User: The target is a Mollicutes bacterium's [ribosomal protein bS18]-alanine N-acetyltransferase: MIREVNSDDIIAIQELIKELDSNVQIDINNDPFTHYYLFYEDSEIKGFISYAIIYERCELNYILVKSKYRHQGIASKLIEHMIKYCYNSNCVNITLEVNENNNRAITLYRKYGFKEIAIRKNYYGTEHGILMERVLNRE

The starting binder is a nanobody: QVQLQESGGGLVQPGGSLRLSCAASGSVLLFRYMGWYRQPPGKQREWVATIVDDGKTFYADSVKGRFAISRDNAKNTVYLQMNDLKPEDTAVYYCNARRLRRQSWGQGTQVTVSS

Predicted structure:
């Protein structure tokens, strides 16, 4: 259901990224820190997550679900996978930035323990970015 | 967007030193991670060093103790001091800046270590 992206998936993932931002072009082969996972079901890629782990810190890059499959818990499953991966990778936190007007995404991130820690003025042109963080506790 | 411009590459003898610079322009926001990568002849690009905005530094094992990364926020510039250079350090060196979903790469600067 959730699996790592391989070279055969690149075209399909680029199509999904265009739904998010038509100006986004990612060369996933030249970034050794970034992890790419997809949600695969019914012979179809329905969602995608990308996050970077640089030693002890994780940064969420993208989380995307095809518009026709939204509201089916796919984004939640992708976030849960990332959090589990980050625990297993000895990360101390996960951070992200989200458009201040994206209340649905902010609500979802709060459900998974992310807290607002800063505002980035005009990060999205004239709109602000909210920096959110989940601290990962160790035992 | 951020534009990155490397400088300081050149030809040096084994055991010598070089200092690479990477000037960043076009952004008010500092990137959280800045770093250096290199591509040796005929090989894939490999990570060299990273500096975090809180001052932490990280190095590939092959350069630990010989290379030092530093950052001058007033000049928006990152440096790579390379000491005790070896022929295997020969590569095109690329500057990288990243924060979350944003990344920028420089054009590269050639470093050649030749006996």
């Amino acid at each position: 259901m959730i699996r790592e992206v391989n070279s055969d998936d690149i075209i399909a993932i680029q199509e999904l990224i265009k739904e998010l931002d038509s100006n986004v072009q990612i060369d996933i082969n030249n970034d050794p820190f970034t992890h790419y996972y997809l949600f695969y079901e019914d012979s179809e890629i329905k969602g995608f997550i990308s996050y970077a782990i640089i030693y002890e810190r994780c940064e969420l890059n993208y989380i995307l679900v095809k518009s026709k499959y939204r509201h089916q818990g796919i984004a939640s499953k992708l976030i849960e996978h990332m959090i589990k991966y980050c625990y297993n990778s000895n990360c101390v936190n996960i951070t992200l930035e989200v458009n201040e007007n994206n209340n649905r995404a902010i609500t979802l991130y709060r459900k998974y323990g992310f807290k607002e820690i800063a505002i980035r003025k005009n990060y999205y042109g004239t709109e602000h970015g909210i920096l959110m963080e989940r601290v990962l506790n160790r035992e | 967007q951020v534009q990155l411009q490397e400088s300081g590459g050149g030809l040096v003898q084994p055991g010598g030193s070089l200092r690479l610079s990477c000037a960043a322009s076009g952004s008010v926001l500092l990137f959280r991670y800045m770093g250096w990568y290199r591509q040796p002849p005929g090989k894939q690009r490999e990570w060299v060093a990273t500096i975090v905005d809180d001052g932490k530094t990280f190095y590939a094992d092959s350069v630990k103790g010989r290379f030092a990364i530093s950052r001058d926020n007033a000049k928006n510039t990152v440096y790579l001091q390379m000491n005790d250079l070896k022929p295997e350090d020969t590569a095109v060196y690329y500057c990288n800046a990243r924060r979350l979903r944003r990344q920028s790469w420089g054009q590269g600067t050639q470093v050649t270590v030749s006996s």

Where do they meet?

Reply: The site spans several target strands and loops. It offers hydrophobic surface at target Phe33, Ile54 and Tyr55, charges at target Asp31, Glu56, Arg57, Glu59, Glu97 and Arg120, and further rings at target Tyr62, Tyr123 and Tyr124. All three binder CDR loops take part. Numbering is sequential along each chain, without an antibody scheme. The structures and binding changes alike are computed, not measured.

User: The first round is Q103E, in CDR3, where binder Gln103 grazes target Asp31. Is the variant predicted to bind better or worse than the parent sequence, our best so far?

Reply: Worse. No reliable pose emerges, so repulsion between the new glutamate and target Asp31 is only a possibility. The mutation is dropped.

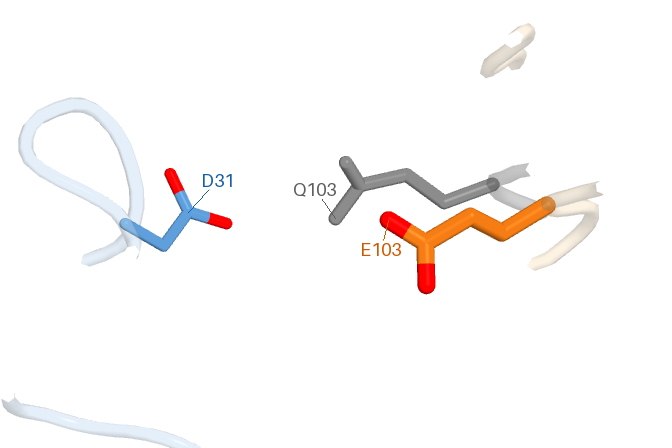
Q103E near target Asp31, with the old side chain gray, the new one orange and target residues blue. Throughout, dashed lines are the polar contacts of just the one model drawn; the discussion ignores those that don't recur across predictions.

User: In CDR2, binder Lys56 forms a salt bridge with target Glu56. Would K56R be a predicted gain or loss?

Reply: Neither one. Arginine keeps the bridge and rests against target Tyr55, but also sits near the positive target Arg57. These effects may cancel, and lysine stays.

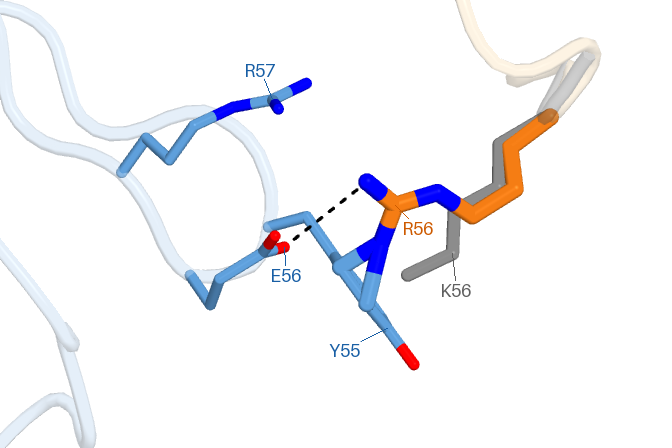
K56R beside target Tyr55, Glu56 and Arg57, with the old binder superimposed on the new pose.

User: Binder Asp54 pairs with target Arg57, while binder Arg98 bridges to target Asp31, hydrogen-bonds to target Thr34 and touches target Ile54. Could D54G+K56R+R98L boost binding?

Reply: No, it is predicted to reduce binding greatly, and the binder cannot be placed with confidence. Since K56R alone is neutral, losing the other two salt bridges is a plausible cause, though their shares are unknown. None is kept.

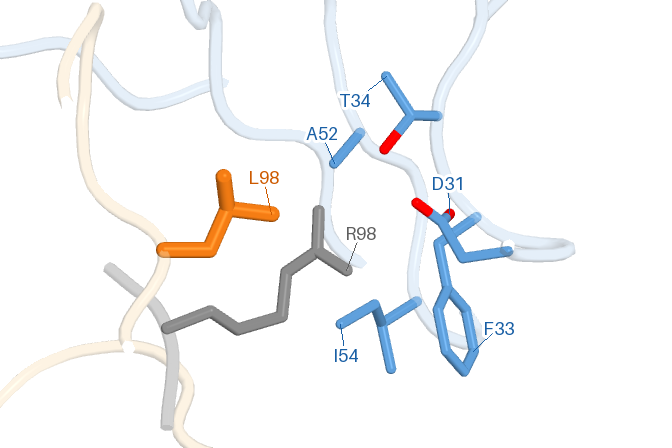
R98L among target Asp31, Phe33, Thr34, Ala52 and Ile54.

User: Binder Tyr33, in CDR1, lies against target Ile54. What is the computed effect of Y33E on binding?

Reply: Negative, and strongly so. There is no trustworthy pose, but a carboxylate would probably sit poorly between hydrophobic target Ile54 and acidic target Glu59. The parent sequence stands.

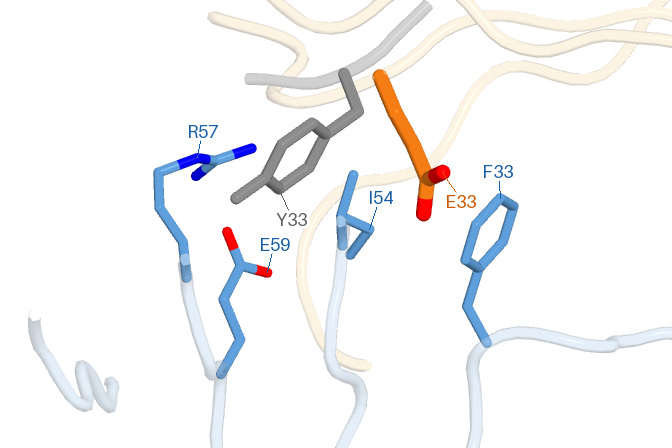
Y33E with target Phe33, Ile54, Arg57 and Glu59.

User: In CDR3, binder Arg101 hydrogen-bonds to target Tyr124 and the backbone of target Asn61 and Glu97, and leans on target Asn61 and Tyr62. Does R101W strengthen binding?

Reply: No, predicted binding gets weaker, with no dependable pose. Tryptophan's rigid ring presumably cannot reproduce arginine's spread of hydrogen bonds, and arginine stays.

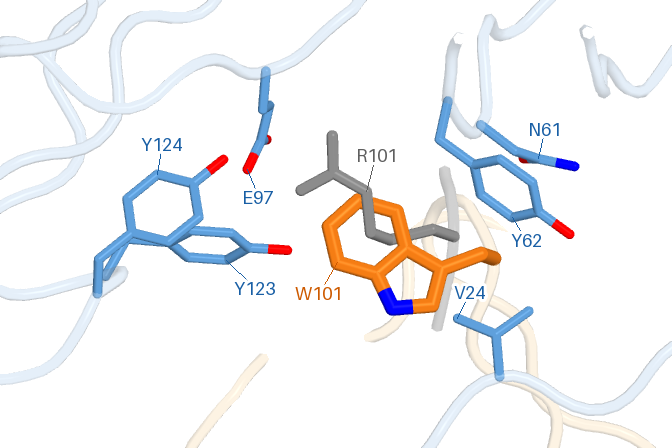
R101W amid target Asn61, Tyr62, Glu97 and Tyr124.

User: Binder Arg32 touches target Arg57, binder Arg98 bridges to target Asp31, and binder Arg99 lies near target Arg120. Is R32K+R98K+R99F expected to keep, gain or lose binding?

Reply: It is expected to keep it. Binder Lys32 remains near a like charge, and Lys98 gives up the salt bridge and hydrogen bond. Binder Phe99, however, meets target Glu59 and Arg120, and binder Tyr33 gains a hydrogen bond to that glutamate. Gains may offset losses, and the set is not adopted.

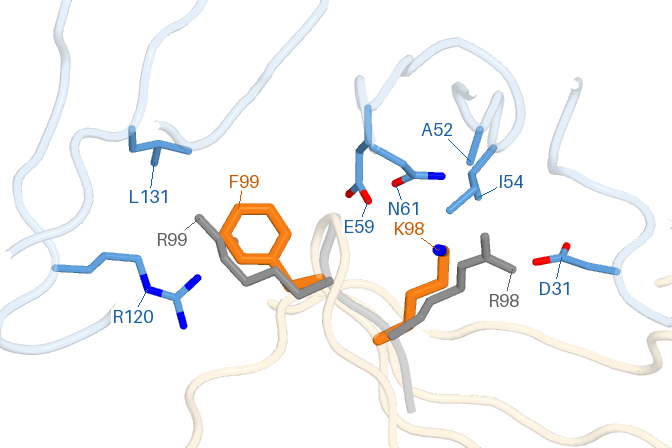
R98K and R99F with target Asp31, Ile54, Glu59 and Arg120.

User: R99Y changes only that CDR3 arginine near target Arg120. Would it bind better or worse than the parent sequence?

Reply: Better, by prediction. Tyrosine settles against target Glu59, and probably helps by replacing charge repulsion with packing. R99Y is carried forward.

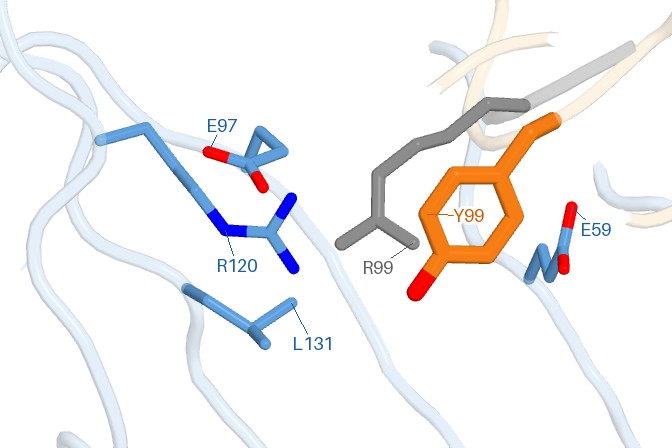
R99Y among target Glu59, Glu97, Arg120 and Leu131.

User: Binder Arg32, in CDR1, also meets a like charge where it touches target Arg57. Would R32Y be a gain or a loss?

Reply: A predicted loss. Tyrosine finds no lasting contact, which suggests that arginine's packing is worth more than its repulsion costs. Arginine stays.

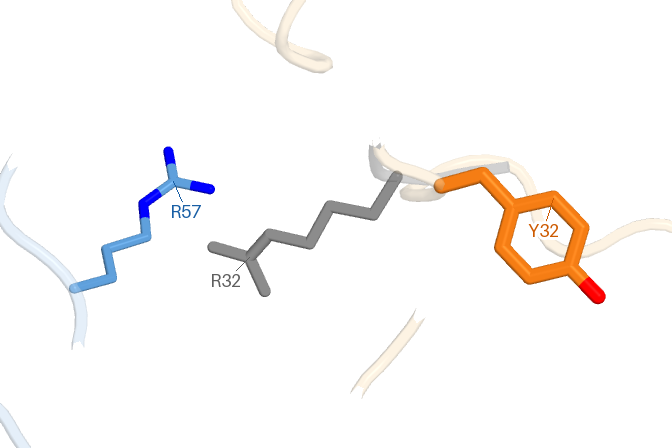
R32Y beside target Arg57.

User: Binder Tyr33 now touches target Ile54 and Glu59, hydrogen-bonding to the latter. Could Y33G boost binding?

Reply: No, it is expected to reduce binding. Glycine holds neither partner. Binder Val52 reaches target Ile54 instead, but binder Arg32 and Arg102 lose packing. Removing the side chain probably leaves this patch poorly filled, and the mutation is discarded.

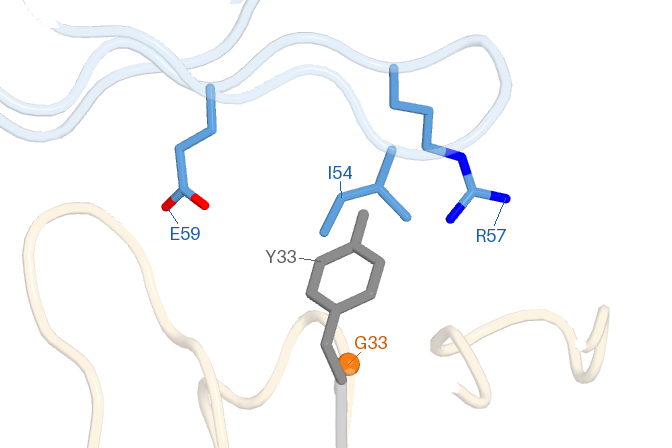
Y33G with target Ile54, Arg57 and Glu59.

User: Y33N+V52T replaces the same tyrosine along with binder Val52, a CDR2 residue that brushes target Arg57. What is the predicted effect?

Reply: Positive, by a large margin. Binder Asn33 retains the contact with target Ile54 and the hydrogen bond to target Glu59, while binder Thr52 skims target Ile54 and Arg57. Elsewhere, binder Phe58 reaches target Phe33, and binder Tyr99 hydrogen-bonds to target Thr95. A compact, neutral amide may let the loops seat better, but neither mutation is tested alone. Both join the parent sequence.

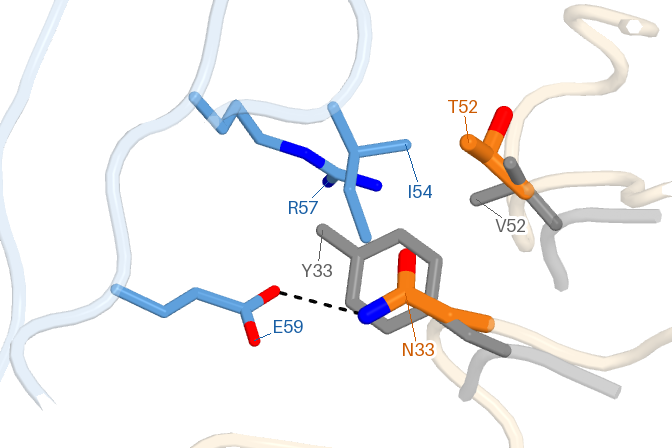
Y33N+V52T near target Ile54, Arg57 and Glu59.

User: Binder Phe58, in CDR2, rests on target Phe33, Ile54 and Tyr55. Does F58L strengthen binding?

Reply: Yes, it strengthens modelled binding. Leucine still contacts target Phe33 and Tyr55, and binder Arg98 picks up target Ile54, although binder Asp54 nears the like-charged target Glu56. A smaller hydrophobic residue may fit more easily, but the contacts do not clearly explain the gain. F58L is kept.

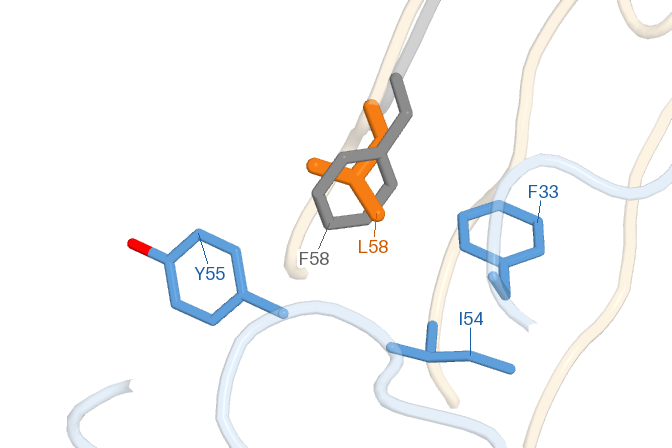
F58L against target Phe33, Ile54 and Tyr55.

User: Binder Leu100 touches target Glu59, Leu96 and Glu97, with a backbone hydrogen bond to the first. Binder Arg101 engages target Asn61, Tyr62, Glu97 and Tyr124. Should L100Y+R101N keep, gain or lose binding?

Reply: It is predicted to keep it. Binder Tyr100 adds target Thr95 and Leu131, while binder Asn101 holds target Asn61 and Tyr62 but lacks arginine's other partners. Binder Arg32 gains a salt bridge to target Glu59 as packing is lost elsewhere. It looks like an even trade, and the parent sequence is unchanged.

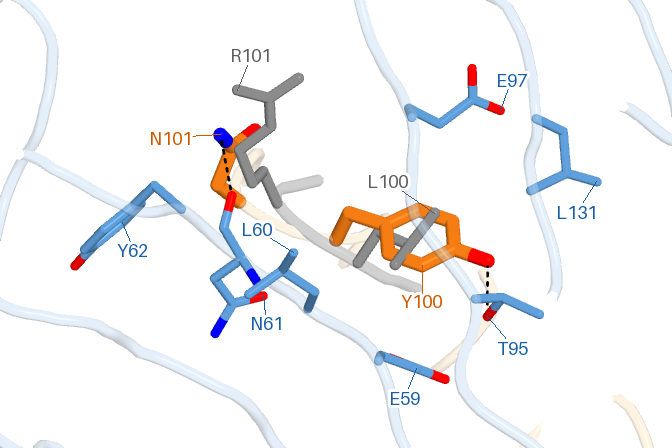
L100Y+R101N with target Glu59, Asn61, Tyr62, Thr95 and Leu131.

User: N33Y+R101S changes that arginine and binder Asn33, which contacts target Ile54 and Glu59. Better or worse than the parent sequence?

Reply: Far worse, in the prediction. Binder Tyr33 touches target Ile54, Arg57 and Glu59 but makes no hydrogen bond. Binder Ser101 likewise meets target Asn61 and Tyr62 without one. Losing polar anchors at both positions probably explains the drop, and neither mutation is kept.

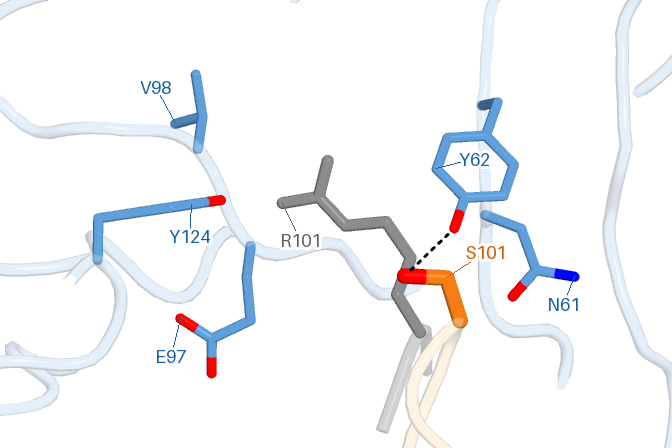
R101S among target Asn61, Tyr62, Glu97 and Tyr124.

User: Binder Arg102 lies against target Tyr123 and hydrogen-bonds to it, while binder Thr57 and Gln103 have no stable contacts. Could T57I+R102D+Q103E boost binding?

Reply: Yes, a boost is predicted. Binder Asp102 still holds target Tyr123 and adds a salt bridge to target Arg120, despite the nearby target Glu97. Binder Ile57 grazes target Tyr55, and binder Glu103 has no steady partner. The new bridge may contribute, but its share is not isolated. All three are carried forward, including Q103E, which was unfavorable alone in the starting binder.

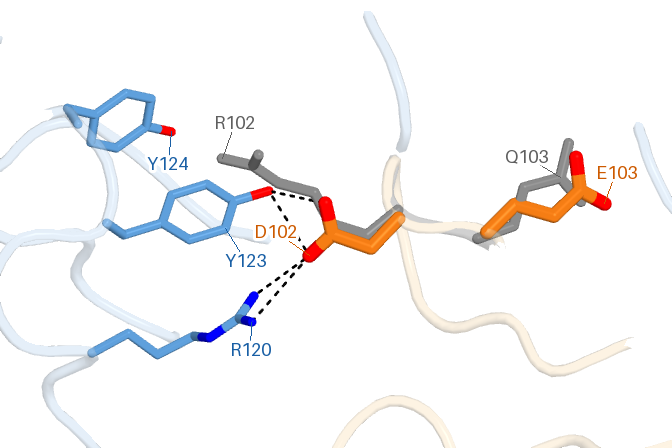
R102D and Q103E with target Arg120, Tyr123 and Tyr124.

User: Binder Asp53 forms a salt bridge with target Arg57, binder Leu100 contacts target Glu59 and Leu96, and binder Arg101 has its original hydrogen bonds. What is the computed effect of D53N+L100F+R101K?

Reply: Negative. Binder Asn53 loses the bridge, and binder Lys101 lacks the bonds to target Glu97 and Tyr124. Binder Phe100 spreads onto target Thr95, Glu97 and Leu131, but apparently cannot compensate. The set is dropped.

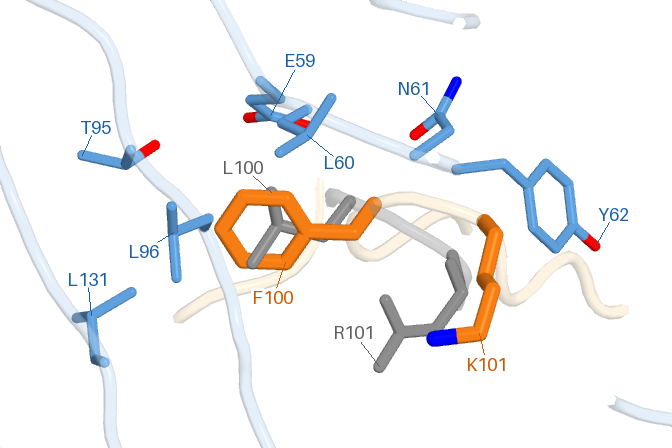
L100F and R101K with target Glu59, Asn61, Tyr62, Thr95 and Leu131.

User: Binder Leu58 now touches target Phe33, Ile54 and Tyr55. Does L58V strengthen binding?

Reply: No, predicted binding stays about the same. Valine reaches only target Phe33, which hints that this is the contact that matters most here. Leucine stays.

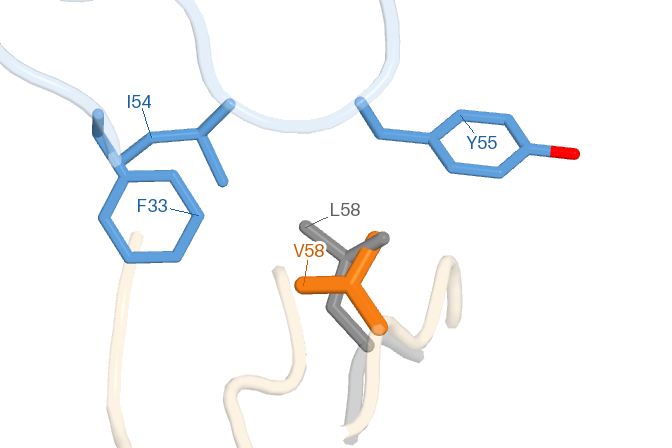
L58V beside target Phe33, Ile54 and Tyr55.

User: Which design is best overall?

Reply: The one carrying Y33N+V52T+T57I+F58L+R99Y+R102D+Q103E. It is predicted to bind far better than the start, with a confidently modelled interface.

Its sequence is: QVQLQESGGGLVQPGGSLRLSCAASGSVLLFRNMGWYRQPPGKQREWVATITDDGKILYADSVKGRFAISRDNAKNTVYLQMNDLKPEDTAVYYCNARYLRDESWGQGTQVTVSS

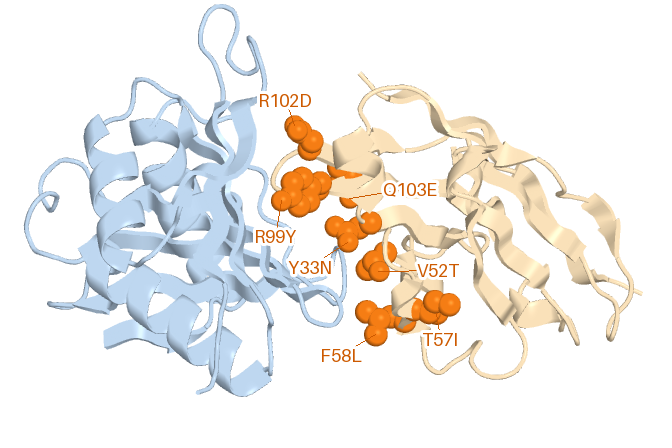
The final complex, with the target pale blue, the binder pale orange and side chains that differ from the start as orange spheres.

User: What does this target want from a binder?

Reply: The predictions favor a CDR3 anchored by arginines: binder Arg98 for target Asp31 and Thr34, and binder Arg101 for the target backbone and Tyr124. Between them, they favor tyrosine over arginine at binder position 99, followed by a packing residue such as leucine. Aspartate at binder position 102 appears to suit target Arg120, though it is only tested in combination.

At binder position 33, they favor a neutral hydrogen-bonding side chain that meets target Ile54 and Glu59, with asparagine doing best alongside binder Thr52. In CDR2, they favor leucine or valine at position 58 against target Phe33, acids at binder positions 53 and 54 facing target Arg57, and lysine or arginine at binder position 56 facing target Glu56.

They argue against glutamate or glycine at binder position 33, tyrosine at 32, and combinations that remove the salt bridges to target Arg57. Replacing binder Arg101 is also risky, since no variant that does so improves predicted binding, and only asparagine paired with L100Y holds level.